The surface that the binder covers on this bacterial cupin type-2 domain-containing protein takes in an acidic loop near the N-terminus, a short helix, several strands bearing methionine, histidine and arginine side chains, and a loop near the C-terminus. The binder is a 125-residue nanobody, and both chains are numbered sequentially, not by an antibody scheme. All structures and binding outcomes here come from computation rather than measurement.

Target sequence: MSDYTIKRLEDVEDVLGDYPGEMRMMTSDLGAEQVAFTYRRMPQHTGGKGSYGHRHKEQEEIYFVASGRLQFKLGDDIVELERGAALRVPPETWRSVWNDEPKDAELIIVSKRVEGGSREDAEYLENFWPE

Starting nanobody: EVQLLESGGGEVQPGGSLRLSCAASGFTFSDSYMSWYRQAPGKQREWVSTIRPSGRTSYAESVKGRFTISRDNAKNTLYLQMSSLRAEDTAVYYCAKKLDVPIPFFNDPTYLFYWGQGTLVTVKP

The two are predicted to dock like this:
């Protein structure tokens, strides 16, 4: 009995538009009901530095660095994580991510799926990570 | 108010062709990020194709080479030209307009887009 779904990245929409890199939100294409799953490829000098950060009301998130090295701003802290690192971020923590390395980084983001309220769950803060 | 109205669906033989249209209003169409999605009975809604404001296009592997997305900014209309149709292309096809946010906060594309009502394409067995 085979009750599963397989999706490949190239069959899930890249939602970044003309912003460099790619972001593929696989949750709905997989039919996932309880867990959200997002892939992001981040070229050098992409992310939230010089821009905004965000946080959530309910969504706990886990970030996994699948390739490369990334800087994360977590509240007032800046940490650098490389391939193989996992980071749990509570909903209320302001966060942003940035790739300062020449090599593209790859990031997996997993969270609780919040049916019907995902837009209302997120908050943003302009100038969270100054240049 | 954003409005998206699909048309052009219908029945077609395997190997046939159809052109879908999506009439858009309520926003600046030429600046918009537009996509086609489809949903077969009992399956999840899946991405088909995207056209960006720059004109750059992208396609899911299952339709690459057979489907062509295009837009006519003077008519505020999005198109999907489908050819070499197969039974597995049978679905309701949805026009979608991406929300104008620079980097999405959301993990589910349902909340990232405005959706049309859909148009049914049936490829006969």
């Amino acid at each position: 009995m085979s009750d599963y779904t397989i999706k490949r990245l190239e069959d899930v929409e890249d939602v970044l538009g003309d912003y460099p890199g790619e972001m593929r939100m696989m949750t709905s294409d997989l039919g996932a009901e309880q867990v959200a799953f997002t892939y992001r490829r981040m070229p050098q000098h992409t992310g939230g530095k010089g821009s905004y950060g965000h946080r959530h009301k309910e969504q706990e998130e886990i970030y996994f660095v699948a390739s490369g090295r990334l800087q994360f701003k977590l509240g007032d802290d800046i940490v650098e994580l490389e391939r193989g690192a996992a980071l749990r971020v509570p909903p209320e923590t302001w966060r942003s991510v940035w790739n300062d390395e020449p090599k593209d980084a790859e990031l997996i983001i997993v969270s609780k799926r919040v049916e019907g309220g995902s837009r209302e769950d997120a908050e943003y803060l302009e100038n969270f990570w100054p240049e | 108010e954003v409005q998206l109205l699909e048309s052009g669906g219908g029945e077609v033989q395997p190997g046939g062709s159809l052109r879908l249209s999506c009439a858009a209003s309520g926003f600046t169409f030429s600046d918009s990020y537009m996509s086609w999605y489809r949903q077969a009975p009992g399956k999840q809604r899946e991405w088909v194709s995207t056209i960006r404001p720059s004109g750059r296009t992208s396609y899911a592997e299952s339709v690459k080479g057979r489907f062509t997305i295009s837009r006519d900014n003077a008519k505020n209309t999005l198109y999907l030209q489908m050819s070499s149709l197969r039974a597995e292309d049978t679905a309701v096809y949805y026009c979608a307009k991406k929300l104008d946010v620079p980097i999405p906060f959301f993990n589910d594309p349902t909340y990232l887009f405005y959706w049309g009502q859909g148009t049914l394409v049936t490829v006969k067995p």

At the outset, the binder's Ser35, Tyr37 and Thr50 hydrogen-bond to target Glu13 in the acidic loop, with binder Trp47 lying alongside. The third complementarity-determining region (CDR3) reaches across the strands to the C-terminal loop.

The D108E mutant is predicted to leave the nanobody far less able to bind the target. Asp108 in CDR3 forms a salt bridge with target Arg113, whereas the glutamate version cannot be placed reliably on the target. The charge is unchanged, so the extra methylene group is presumably the difficulty. The starting design remains the running best.

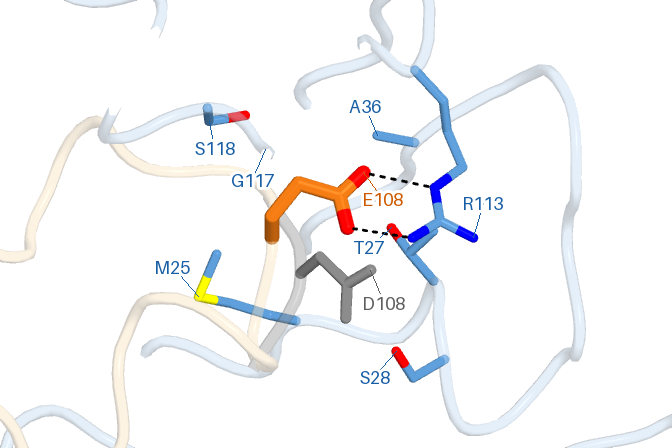
D108E near target Thr27, Ser28 and Arg113, with the old side chain in gray, the new one in orange and target residues in blue. Dashes in these pictures mark polar contacts in a single prediction; only those that persist from model to model count as bonds in the text.

In the presence of Y33V, modelled binding appears greatly enhanced. Tyr33 in CDR1 hydrogen-bonds to the backbone of target Asp14 and rests against Gly17, which valine only grazes. However, binder Arg52, Ser54 and Arg56 gain contacts with target Gly17 and Asp18, suggesting that removing the ring lets CDR2 settle against the acidic loop. Y33V is carried forward.

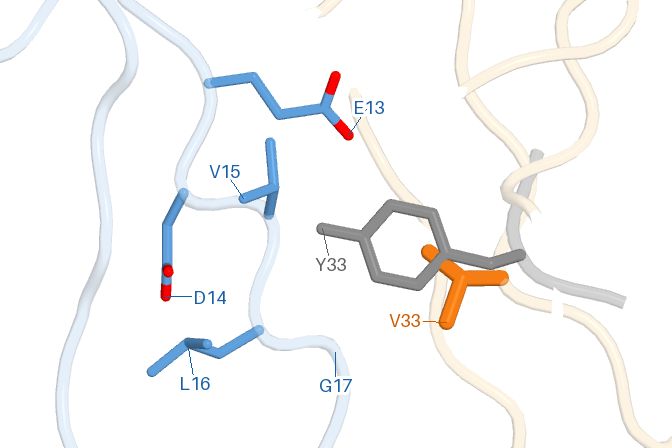
Y33V beside the target stretch from Glu13 to Gly17.

Introduce P104D+N107T and the prediction is no real shift in binding. Binder position 104 trades nonpolar contacts with target Val15, Met23 and Met25 for a salt bridge to Arg40. Binder position 107 loses hydrogen bonds to target Gln59, Ser111 and Lys112 and bonds to Ser118 instead. A gain may be cancelling a loss, but the pair alone cannot show this, and it is set aside.

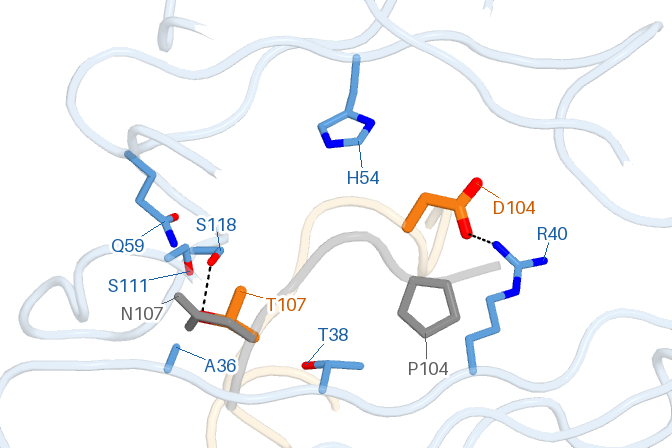
P104D+N107T among target Arg40, Gln59, Ser111 and Ser118.

It is S54T that is evaluated next, and the result is a looser predicted binder than the running best. Ser54 in CDR2 hydrogen-bonds to target Asp18 through both backbone and side chain, while threonine scarcely reaches it. The added methyl group may disturb that close fit, and serine stays.

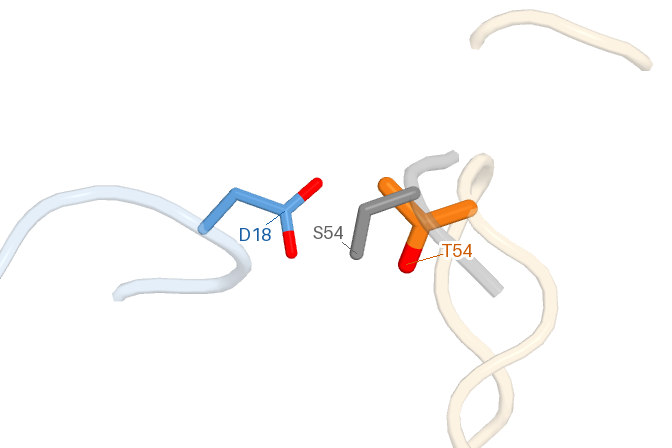
S54T next to target Asp18.

R56F, when compared with the running best, produces looser computed binding. Binder Arg56 donates a hydrogen bond to the backbone of target Gly17; phenylalanine finds no lasting partner, and binder Arg52 and Ser54 lose contacts with target Asp18. A bulky nonpolar ring seems to unsettle CDR2 along this polar edge, and it is not kept.

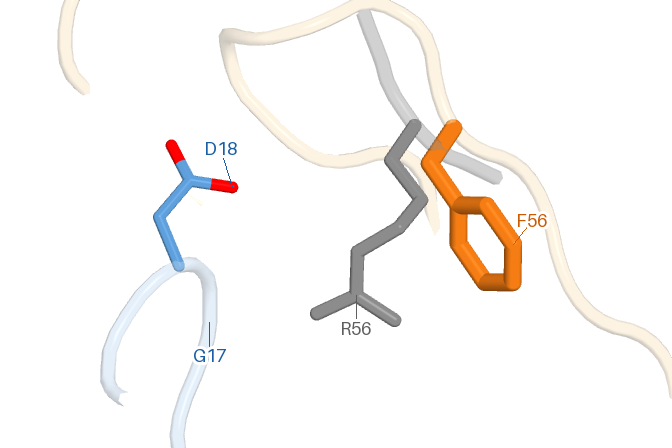
R56F with target Gly17 and Asp18.

The L99P mutant is expected to be far less able to bind. Leu99 in CDR3 leans against target Arg119, and with proline there the model finds no dependable binding arrangement. Proline restricts the backbone and removes its amide hydrogen, so it may distort the loop. Leucine is retained.

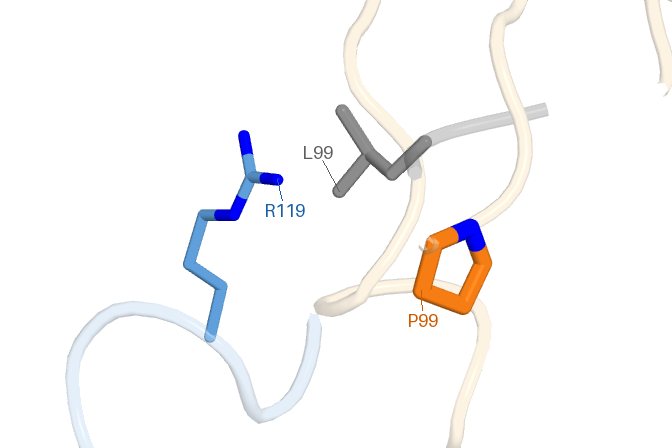
L99P beside target Arg119.

With T110I present, predicted binding appears sharply diminished. Threonine and isoleucine at this CDR3 position both merely brush target Ser28, so the contacts do not explain the decline. The running best is unchanged.

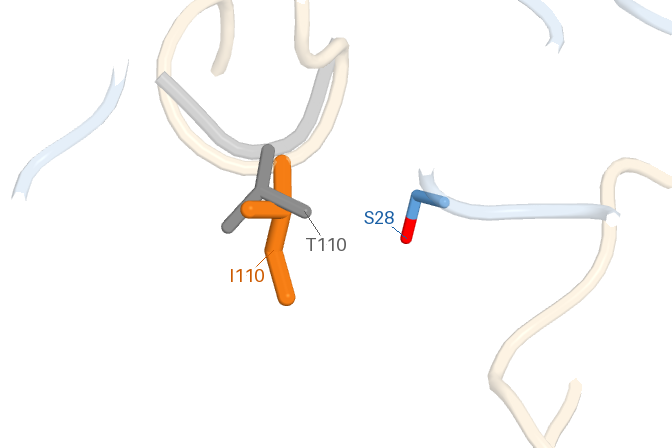
T110I near target Ser28.

Introduce R52L+Y111D and what follows is an improvement in computed binding. Binder Leu52 still touches target Gly17 but gives up arginine's other contacts, including a salt bridge to Asp14, while binder Arg56 gains a salt bridge to target Asp18. In CDR3, Asp111 replaces a ring lying over target Gly116 and Gly117 with a carboxylate that hydrogen-bonds to Ser118. Either mutation could be responsible, and both are carried forward.

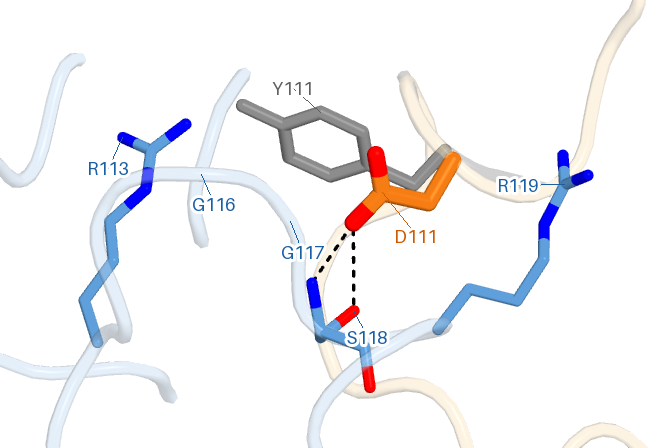
Y111D by target Gly116, Gly117, Ser118 and Arg119.

The next mutant is I103P, which is modelled as a looser binder than the running best. Binder Ile103 lies against target Tyr19, whereas proline only skims Leu16, and the neighboring binder Pro104 loses touch with target Met23 and Met25. A shorter, more constrained residue probably loosens this nonpolar cluster. Isoleucine stays.

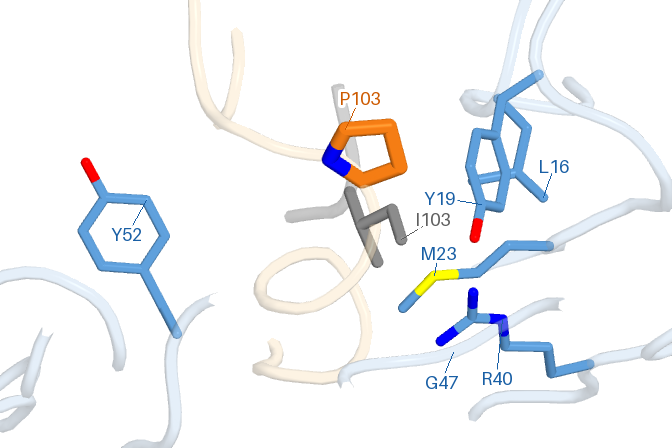
I103P amid target Leu16, Tyr19 and Met23.

Y59N+F105P, set against the running best, produces much looser predicted binding. Binder position 59 loses only a glancing contact with target Glu10. Binder Pro105 keeps the phenylalanine's partners, target His54, Ala122 and Tyr124, and adds His56, although binder Asn107 loses its bond to target Gln59. Backbone strain in CDR3 is plausible, but neither mutation is isolated, and both are dropped.

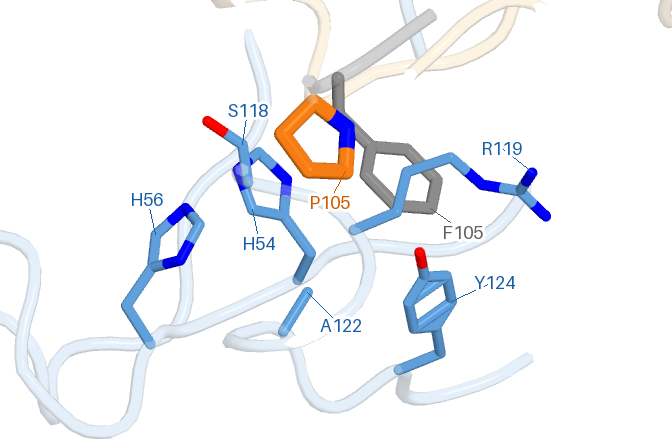
F105P facing target His54, His56, Ala122 and Tyr124.

The R56A mutant is predicted to be about as able to bind as the running best. Alanine forfeits both the hydrogen bond to target Gly17 and the salt bridge to Asp18, while CDR3 gains some contacts and loses others. The arginine stays but looks dispensable here, which hints that the earlier cost of phenylalanine arose from its bulk or from the different sequence around it.

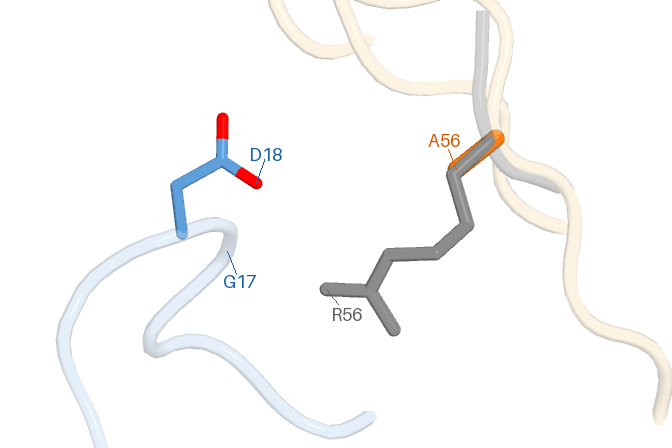
R56A alongside target Gly17 and Asp18.

In the presence of L52H+I103F, computed binding appears greatly diminished. Binder His52 touches target Gly17 as leucine does, but the salt bridge from binder Arg56 to target Asp18 disappears. Binder Phe103 retains target Tyr19 and extends to Arg40, Gly47 and Gly48. Its wider reach may amount to crowding, though the loss cannot be assigned to either mutation. Neither is kept.

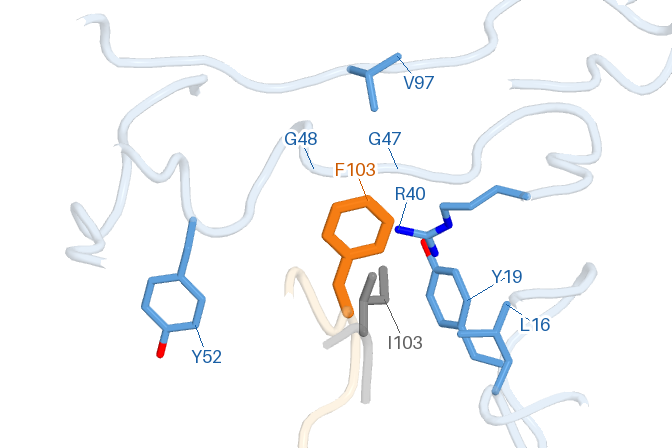
I103F among target Tyr19, Arg40, Gly47 and Gly48.

Introduce P104D alone and predicted binding improves. In place of proline's contacts with target Val15, Met23 and Met25, aspartate forms a salt bridge with Arg40 and uses its backbone to hydrogen-bond to His54. Binder Ile103 and Phe106 take up target Val15 and Met25, so the charge pair seems to come at little cost in packing. P104D is carried forward. N107T may have masked its benefit earlier, although that mutant also lacked R52L+Y111D.

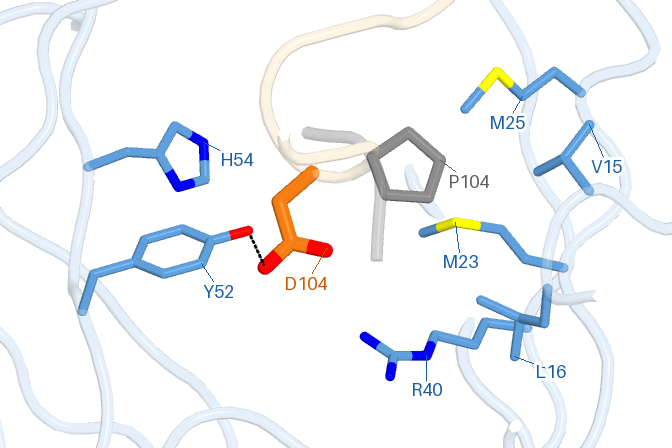
P104D with target Val15, Met23, Met25, Arg40 and His54.

It is F105V that is now evaluated, and the result is modelled as about as tight a binder as the running best. Valine touches the same target His54, Ala122 and Tyr124. Binder Asp104 loses its hydrogen bond to target His54, while binder Pro102 gains contact with target Tyr124. An aromatic ring thus seems unnecessary, but phenylalanine remains.

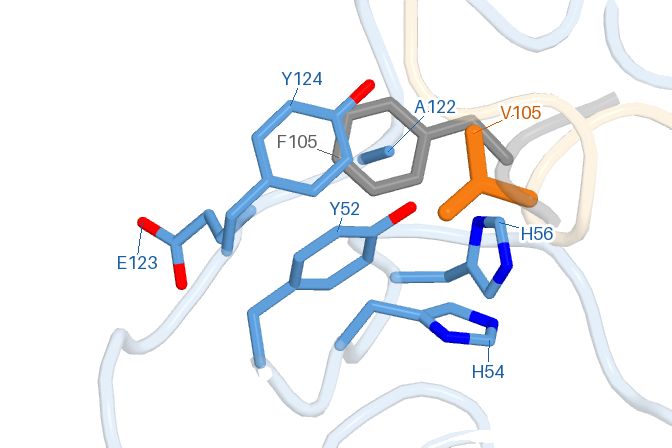
F105V opposite target His54, Ala122 and Tyr124.

F105W+N107I, compared with the running best, produces far looser computed binding. Binder Trp105 keeps the existing partners and adds target Arg119. Binder Ile107, with no polar side-chain atoms, makes none of asparagine's hydrogen bonds to target Thr27, Gln59, Ser111, Lys112 and Ser118. Losing that network is a likely cause, though tryptophan's size may contribute. The pair is discarded.

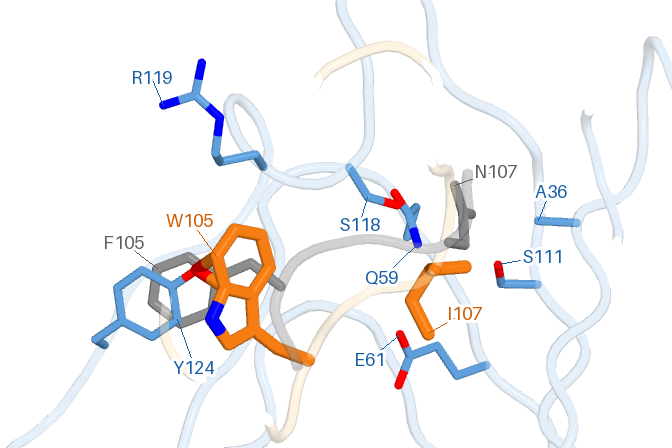
F105W+N107I near target Gln59, Ser111, Ser118, Arg119 and Tyr124.

The P102I mutation is expected to leave the nanobody much less able to bind. Binder Pro102 has no persistent target contact. Isoleucine gains one with target Tyr52, but hydrogen bonds from binder Asp104 to target His54 and from binder Gln44 to target Asp29 are lost. Proline, which is retained, may serve by holding CDR3 in shape.

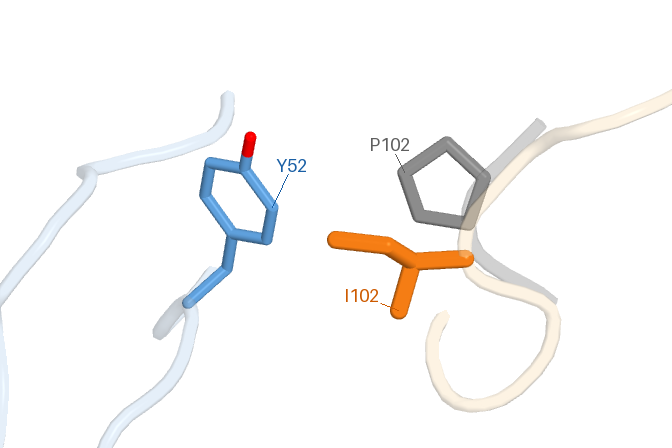
P102I next to target Tyr52.

With F106Y+T110V present, modelled binding appears diminished. Binder Tyr106 stays against target Ser118 and Arg119 but loses Met25, while binder Val110, like threonine, hardly meets target Ser28. The new hydroxyl at 106 may suit the methionine poorly, or the missing one at 110 may matter, as T110I also suggests. Neither mutation is adopted.

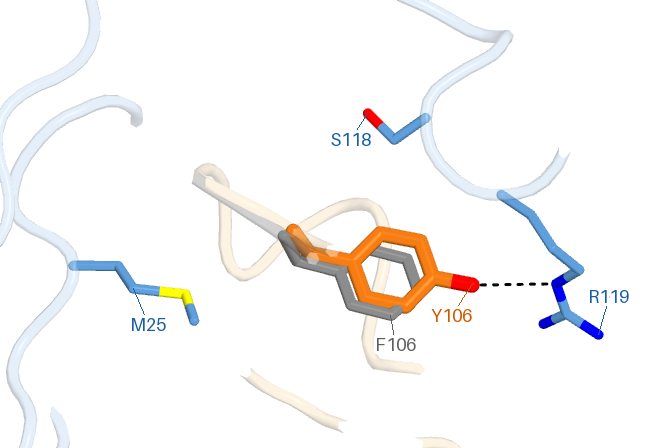
F106Y with target Met25, Ser118 and Arg119.

The best design overall carries Y33V+R52L+P104D+Y111D. It is predicted to bind far better than the starting nanobody, and its interface is modelled with confidence.

Final nanobody: EVQLLESGGGEVQPGGSLRLSCAASGFTFSDSVMSWYRQAPGKQREWVSTILPSGRTSYAESVKGRFTISRDNAKNTLYLQMSSLRAEDTAVYYCAKKLDVPIDFFNDPTDLFYWGQGTLVTVKP

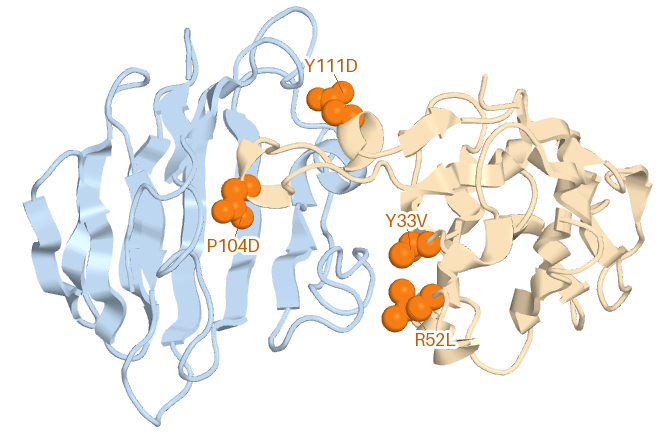
The whole final complex, with the target in pale blue, the binder in pale orange and the side chains that differ from the start as orange spheres.

Against this target, the predictions favor a CDR3 that combines closely fitted polar groups with nonpolar packing. Binder Asp104 and Asp108 pair with target Arg40 and Arg113, and binder Asn107 sits within a web of hydrogen bonds. Nonpolar binder residues at 103, 106 and 112 cover target Val15, Leu16 and Met25, while either phenylalanine or valine at 105 serves against target His54 and Tyr124. At the acidic loop, the favored design keeps binder Ser35, Tyr37 and Thr50, none of them varied here, around target Glu13, and has a small valine at 33. Binder Leu52 and Asp111 are favored as a pair, and position 56 accepts arginine or alanine.

The predictions disfavor lengthening binder Asp108, placing tyrosine at 33 or phenylalanine at 56, branching Ser54, introducing proline at 99 or 103, and putting isoleucine in place of Pro102 or Thr110, two binder residues that appear to matter despite making little contact with the target.